Redesigning a minibinder against a NUDIX family hydrolase

The target was a NUDIX family hydrolase with the sequence: MMKRSEPVTLTNMCMIKKKDKILVLDRNDPVWPGLTFPGGHVESHESFHDSVVREIKEETGLLIKNPHLVGVKQFFDKNDERYLVFFYVATEFTGTVKASDEGKLTWMTKEELTSKKLAYNFDHDLPVFFDKNLSEHLLDGKIDQTY

The starting binder, 90 residues long, had the sequence: MKENLVAAKQRDIFSGGYALAVVFLEGDKLYMRMIPGSEDSTLEEAQELPQSAPPKELDLKAKDKEELAEKVIEYLERLHYKVEEIEILS

Folding the sequences together gives this model.
């Protein structure tokens, strides 16, 4: 009998924009430091919308409104468990950026962002955030594909 | 004297990047060293000599190696990693 369910780790990541500036997290990671977007886990019985709003508030201090789901990232561990990252964009928010325990938050242009050291494989995520014709990044062993 | 106690291979839940970790005892303090890894990396590689990143002292307490391994998993999860392989070293 084919398996119709699988374990999944569900997370999100949000590109927060104000005019030509993007809120960027310079992630304090001991192995893969570099620029990325803030985000976090989807909790049990939590909608994807409420999850990204909650995570962004916790990490940045900002209360985002009407975040738009623009795509997903998928990859798998060696036990074929799926990781699914929901990519959001938000252009409406209130509040003031606060210090983050996960790294330094900085407003920068797209040009500044793409000219700096990015977190592992983040350069392959960025097209999904910027190109409305793309909606997926698949990382599966040697496969690194956008759709 | 350095004594390796736990080795792990873990994956960043956002990026998919692999890392290797070793937890070791040096003197009376516990440390963790993390280095870049890949899908093909082994736990033996985690136990190699010091890499580019300095070890970080761990502020945790465990009654035995099994409890230490559990707490190492929890620590790595707080760093947004999911442990895929872990070994208690003898």

At the site, a binder loop carrying Ile13, Phe14 and Ser15 lay against the target's strands, around Thr11, Met13, His41 and Lys73. Binder Ala19, Met34 and Pro36 met a target loop at Pro30, Val31 and Trp32, and charged target residues lay nearby. All structures here were computed, and each change's effect was inferred from a predicted interface, not measured.

The first design, p.Asp12Pro + p.Glu84Leu, seemed neutral for predicted binding, so the starting binder remained the running best. Binder Asp12 had formed a salt bridge with target Arg27 while sitting near the like-charged Asp29; proline instead rested on target Trp32. Binder Leu84 removed another like-charge pairing, with target Asp77. Gains and losses may have cancelled.

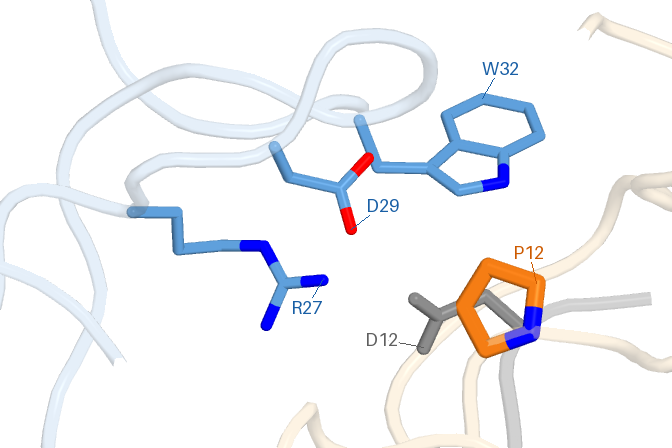
The p.Asp12Pro change, with the old side chain gray, the new one orange, and target Arg27, Asp29 and Trp32 blue. In every panel, a dashed line is a polar contact in that particular model; the discussion ignores those that don't recur across predictions.

The binder was next changed by p.Ile35Phe, with no net effect on predicted binding. Like isoleucine, the larger ring only grazed target Val31, and it was not kept.

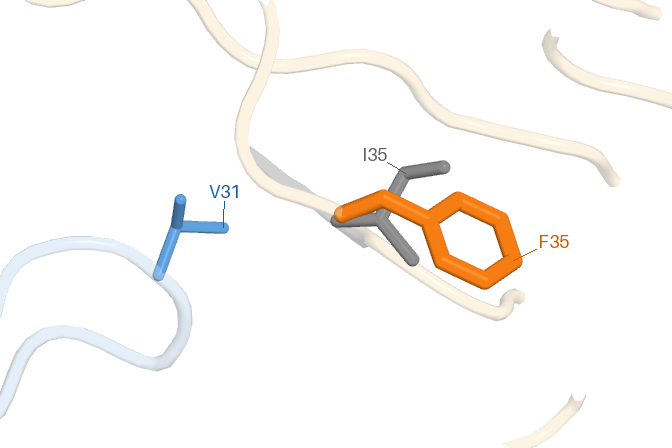
The p.Ile35Phe change beside target Val31.

In the p.Met34Glu design, the binder's predicted hold was far weaker. Binder Met34 had packed against target Pro30 and Val31, whereas the variant could not be placed reliably. A carboxylate is costly to bury and probably suited this nonpolar patch poorly.

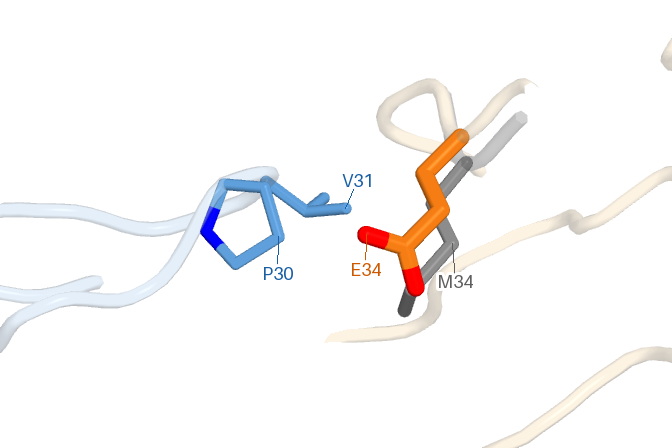
The p.Met34Glu change with target Pro30 and Val31.

With p.Ser15Thr + p.Glu39Val, recognition of the target was expected to deteriorate. Binder Thr15 kept serine's backbone hydrogen bond to target Lys73 and its contact with Tyr120, while binder Val39 lost only a glancing touch on target Gly141. These small differences did not explain the decline.

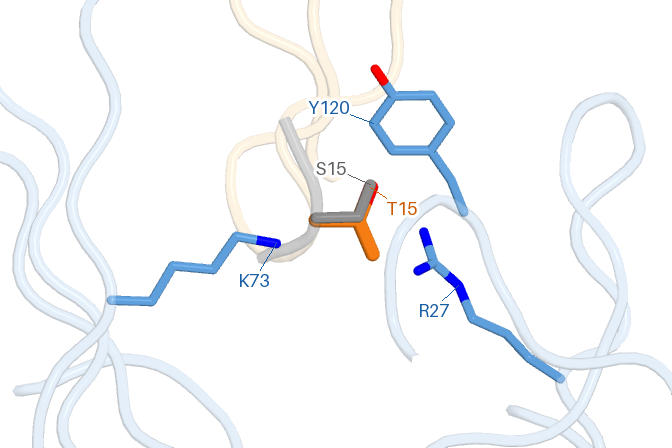
The p.Ser15Thr change among target Arg27, Lys73 and Tyr120.

The change p.Met34Trp appeared to leave predicted binding as it was. Tryptophan covered target Pro30 and Val31 as methionine had. Set beside the glutamate result, this suggested that the patch needed a hydrophobic partner but gained nothing from extra bulk. Methionine stayed.

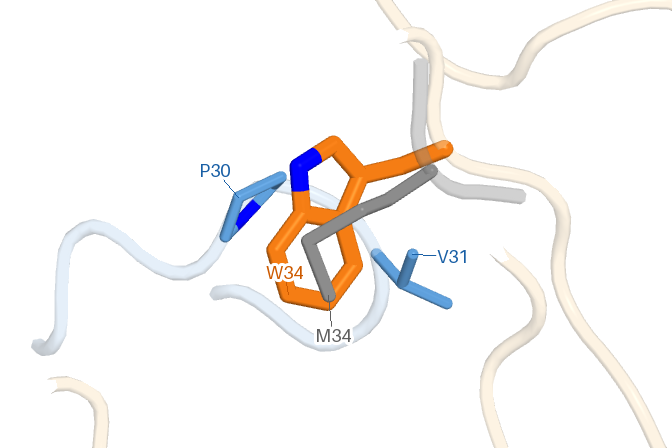
The p.Met34Trp change with target Pro30 and Val31.

When the binder was changed by p.Gly16Phe, predicted binding was impaired. Glycine had scarcely reached the target, and the new ring packed against target Tyr120 and Leu139. However, binder Ser15 lost its backbone hydrogen bond to target Lys73, and binder Pro36 left target Trp32. Making room for the ring may have cost more than its packing returned.

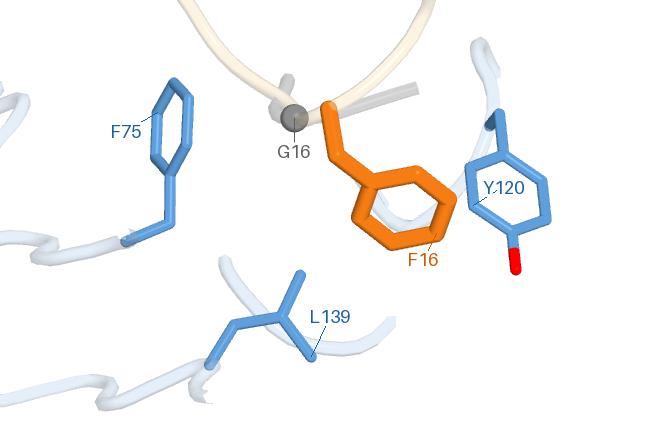
The p.Gly16Phe change among target Phe75, Tyr120 and Leu139.

In the p.Ile35Leu design, the modelled hold was unchanged. Moving the side chain's branch point left the contact with target Val31 just as marginal.

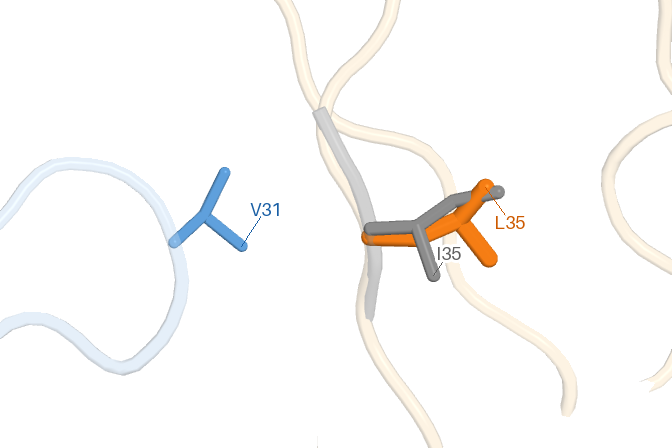
The p.Ile35Leu change beside target Val31.

With p.Ile35Tyr, recognition was predicted to continue unaltered. Tyrosine also merely brushed target Val31, so binder position 35 seemed too peripheral for these side chains to matter. The starting binder was still the running best.

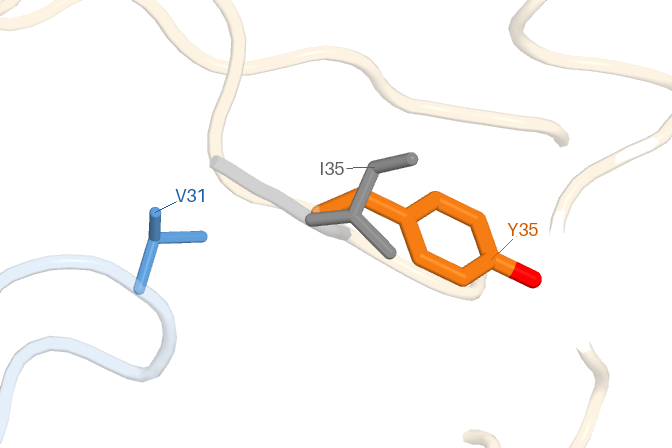
The p.Ile35Tyr change beside target Val31.

The pair p.Phe14Ser + p.Lys82Leu seemed to hurt predicted binding. Binder Phe14 had nestled against target Thr11, Met13, Gly39 and Gly40; serine offered only a backbone hydrogen bond to target Lys73. Binder Leu82 kept target Tyr83 and reached Thr9, but gave up lysine's salt bridge to target Glu81. Either the missing ring or the missing charge could have been responsible.

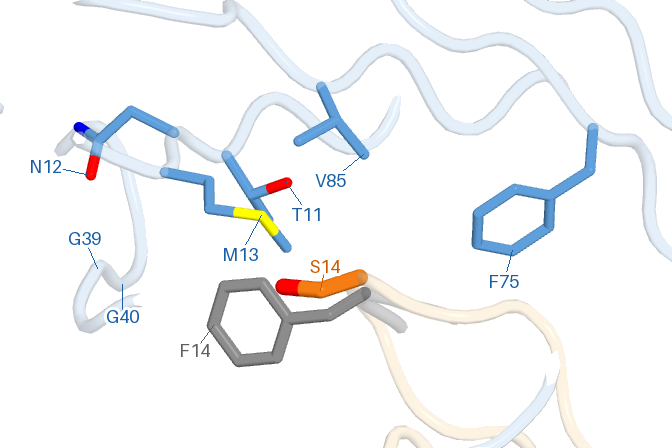
The p.Phe14Ser change with target residues including Thr11, Met13, Gly39 and Gly40.

The binder was then changed by p.Ser15Asn, and predicted binding was enhanced. Asparagine stayed against target Tyr120, although the position's backbone hydrogen bond to target Lys73 disappeared. Nearby, binder Arg11 gained target Asp77, binder Ile13 gained target Gly40, and binder Phe14 moved from target Gly40 to Val85. The loop may have settled more favorably, though the same shifts had brought no net gain in the first design. This design became the running best.

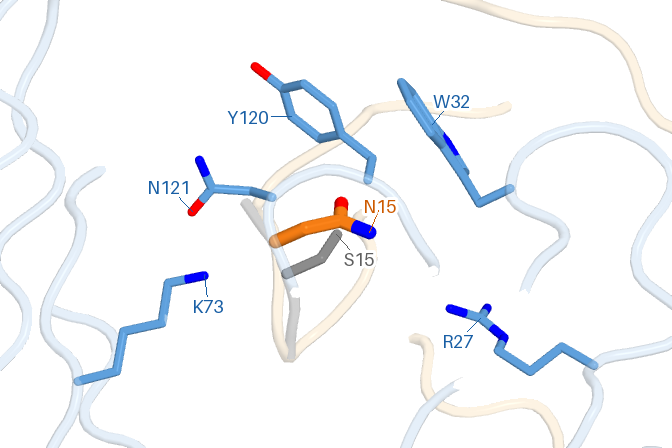
The p.Ser15Asn change among target Arg27, Trp32, Lys73, Tyr120 and Asn121.

In the p.Asn15Asp + p.Glu77Met design, the predicted hold was far weaker. In the running best, binder Asn15 lay against target Tyr120 and binder Glu77 against target His41, but the variant gave no dependable arrangement to compare. A charge beside the tyrosine may have been unfavorable, or the glutamate may have been needed; the design could not separate these possibilities.

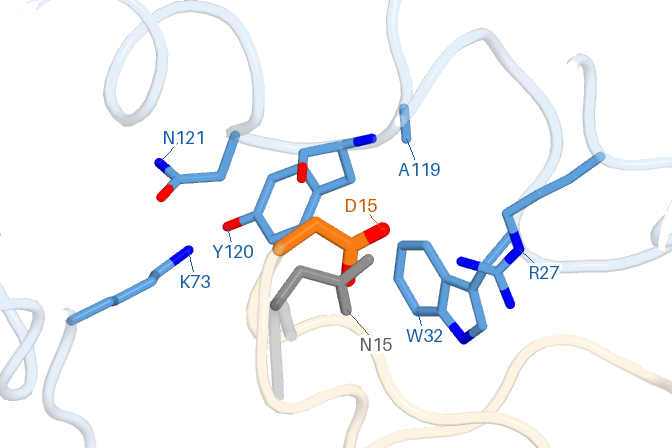
The p.Asn15Asp change laid onto the earlier design's pose, with target residues including Lys73, Tyr120 and Asn121.

With p.Ile13Asn + p.Gly16Phe, recognition was expected to deteriorate sharply, and the binder's position became uncertain. Binder Ile13 had packed against target Thr11, Gly40 and His41, a role that a polar amide would probably fill poorly. Yet phenylalanine at binder position 16 had already been unfavorable in the starting design, so the loss could not be assigned to asparagine alone.

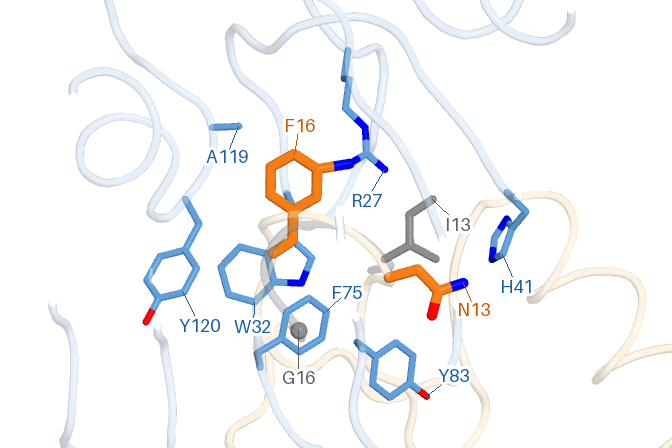
The p.Ile13Asn + p.Gly16Phe changes with target residues including His41, Phe75, Tyr83 and Tyr120.

The change p.Arg11Gln seemed to hurt predicted binding severely. Glutamine preserved the packing against target Phe75 and Asp77 and the hydrogen bond to the Phe76 backbone, but lost target Tyr83. Binder Phe14 also lost its backbone hydrogen bond to target Lys73. Arginine's reach, and its positive charge near target Asp77, may have helped to seat the adjoining loop.

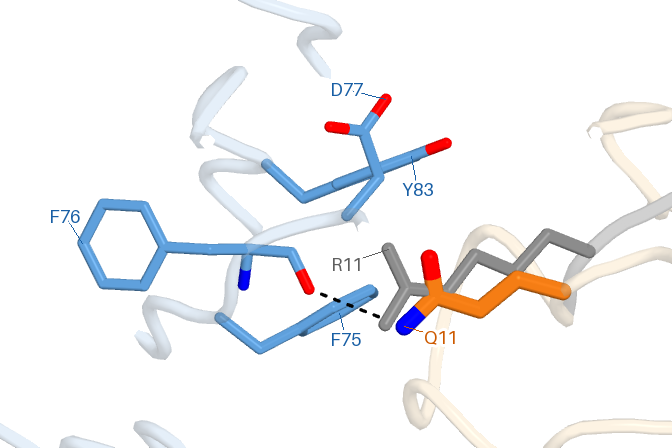
The p.Arg11Gln change among target Phe75, Phe76, Asp77 and Tyr83.

The binder was changed by p.Pro36Val + p.Arg78Gln, and a predicted impairment followed. Binder Val36 added target Trp32 to proline's contact with Val31. Binder Arg78 had skirted the acidic target residues Glu59, Asp101 and Glu102, whereas glutamine made no lasting contact. Either change could have contributed.

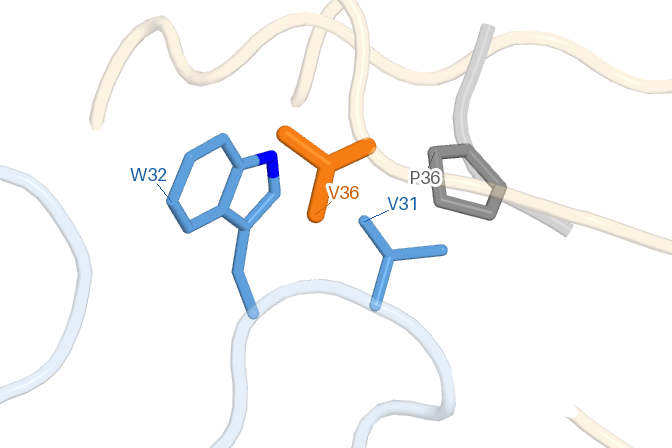
The p.Pro36Val change from the paired design, with target Val31 and Trp32.

In the design with p.Pro36Val alone, the modelled hold was weaker, so valine was sufficient for a decline. It again reached target Trp32, but binder Arg11, Ile13 and Phe14 lost contact with target Asp77, Gly40 and Asn12, respectively. Proline's restricted backbone may have supported a better overall fit, and it was retained.

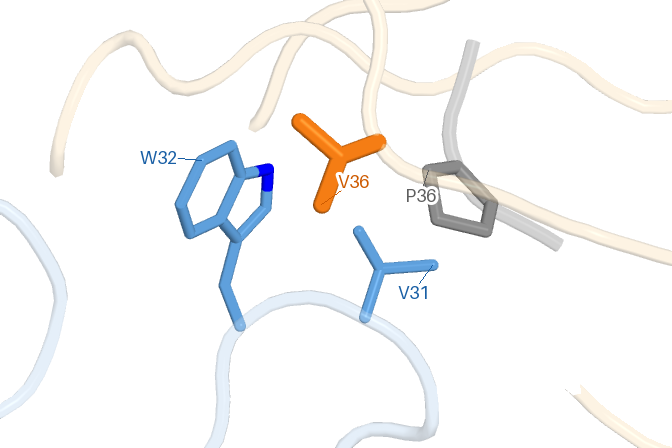
The p.Pro36Val change alone, with target Val31 and Trp32.

With p.Tyr81Ile, recognition was predicted to deteriorate greatly. Binder Tyr81 had hydrogen-bonded to target Asp29, packed against Asp29 and Trp32, and made a backbone hydrogen bond to target His41. Isoleucine sustained none of these, probably because a short, branched side chain could replace neither the ring's reach nor its hydroxyl.

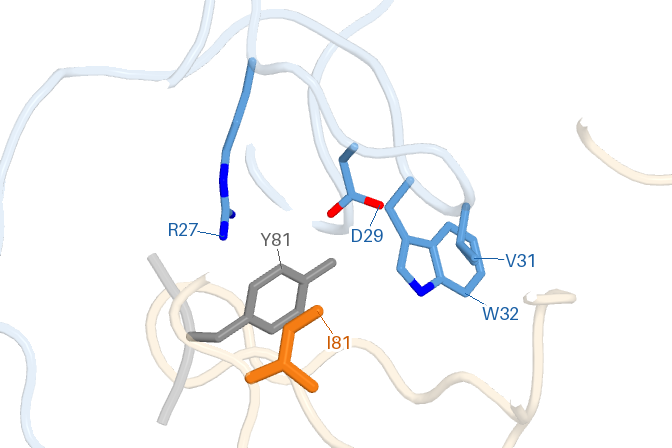
The p.Tyr81Ile change among target Arg27, Asp29, Val31 and Trp32.

The pair p.Leu79Arg + p.Glu84Asp seemed to help predicted binding, and this design became the running best. Binder Arg79 kept the backbone hydrogen bond to target Arg27, and added a salt bridge to target Asp101 and packing against Glu102. The shorter binder Asp84 gave up a hydrogen bond to target Tyr83 but no longer crowded the like-charged target Asp77. Both changes plausibly improved the match of charges, although neither was tried alone.

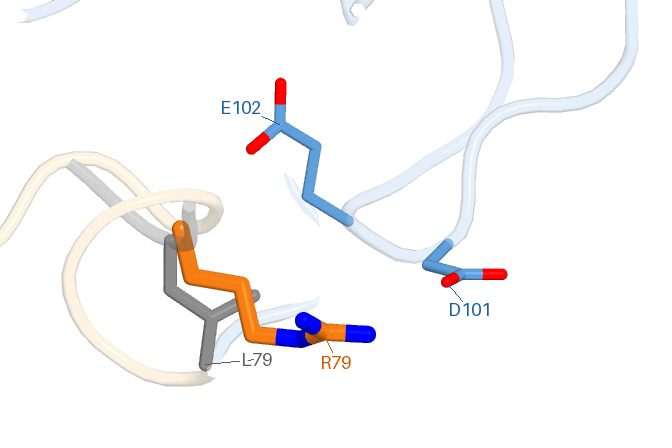
The p.Leu79Arg change with target Asp101 and Glu102.

The best design overall carried p.Ser15Asn + p.Leu79Arg + p.Glu84Asp. It was predicted to bind far better than the starting binder, and its interface was modelled with confidence. Its sequence was: MKENLVAAKQRDIFNGGYALAVVFLEGDKLYMRMIPGSEDSTLEEAQELPQSAPPKELDLKAKDKEELAEKVIEYLERRHYKVDEIEILS

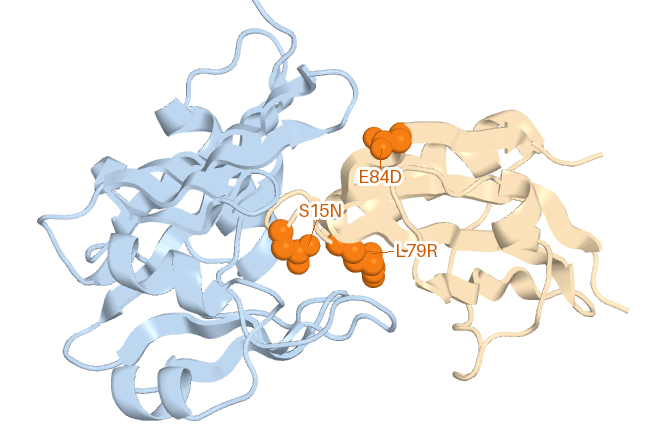
The whole final complex, with the target pale blue, the binder pale orange, and the side chains that differ from the start as orange spheres.

For this target, the predictions favored a binder anchored by arginine at position 11, against target Phe75, Asp77 and Tyr83, and by tyrosine at 81, against target Asp29 and Trp32. They preferred a hydrophobic side chain at 34 over target Pro30 and Val31, proline at 36, and the neutral amide of asparagine at 15 beside target Tyr120. Less certainly, because the evidence came from paired changes, they favored hydrophobic residues at binder positions 13 and 14, positive charges at 79 and 82 facing target Asp101 and Glu81, and the shorter acid at 84. Binder position 35 tolerated every replacement tried. The predictions argued against an acid at 34, a bulky ring in place of binder Gly16, and shorter side chains at either anchor, and they did not reward added local packing when the binder's loop at 13 to 15 was unsettled in exchange.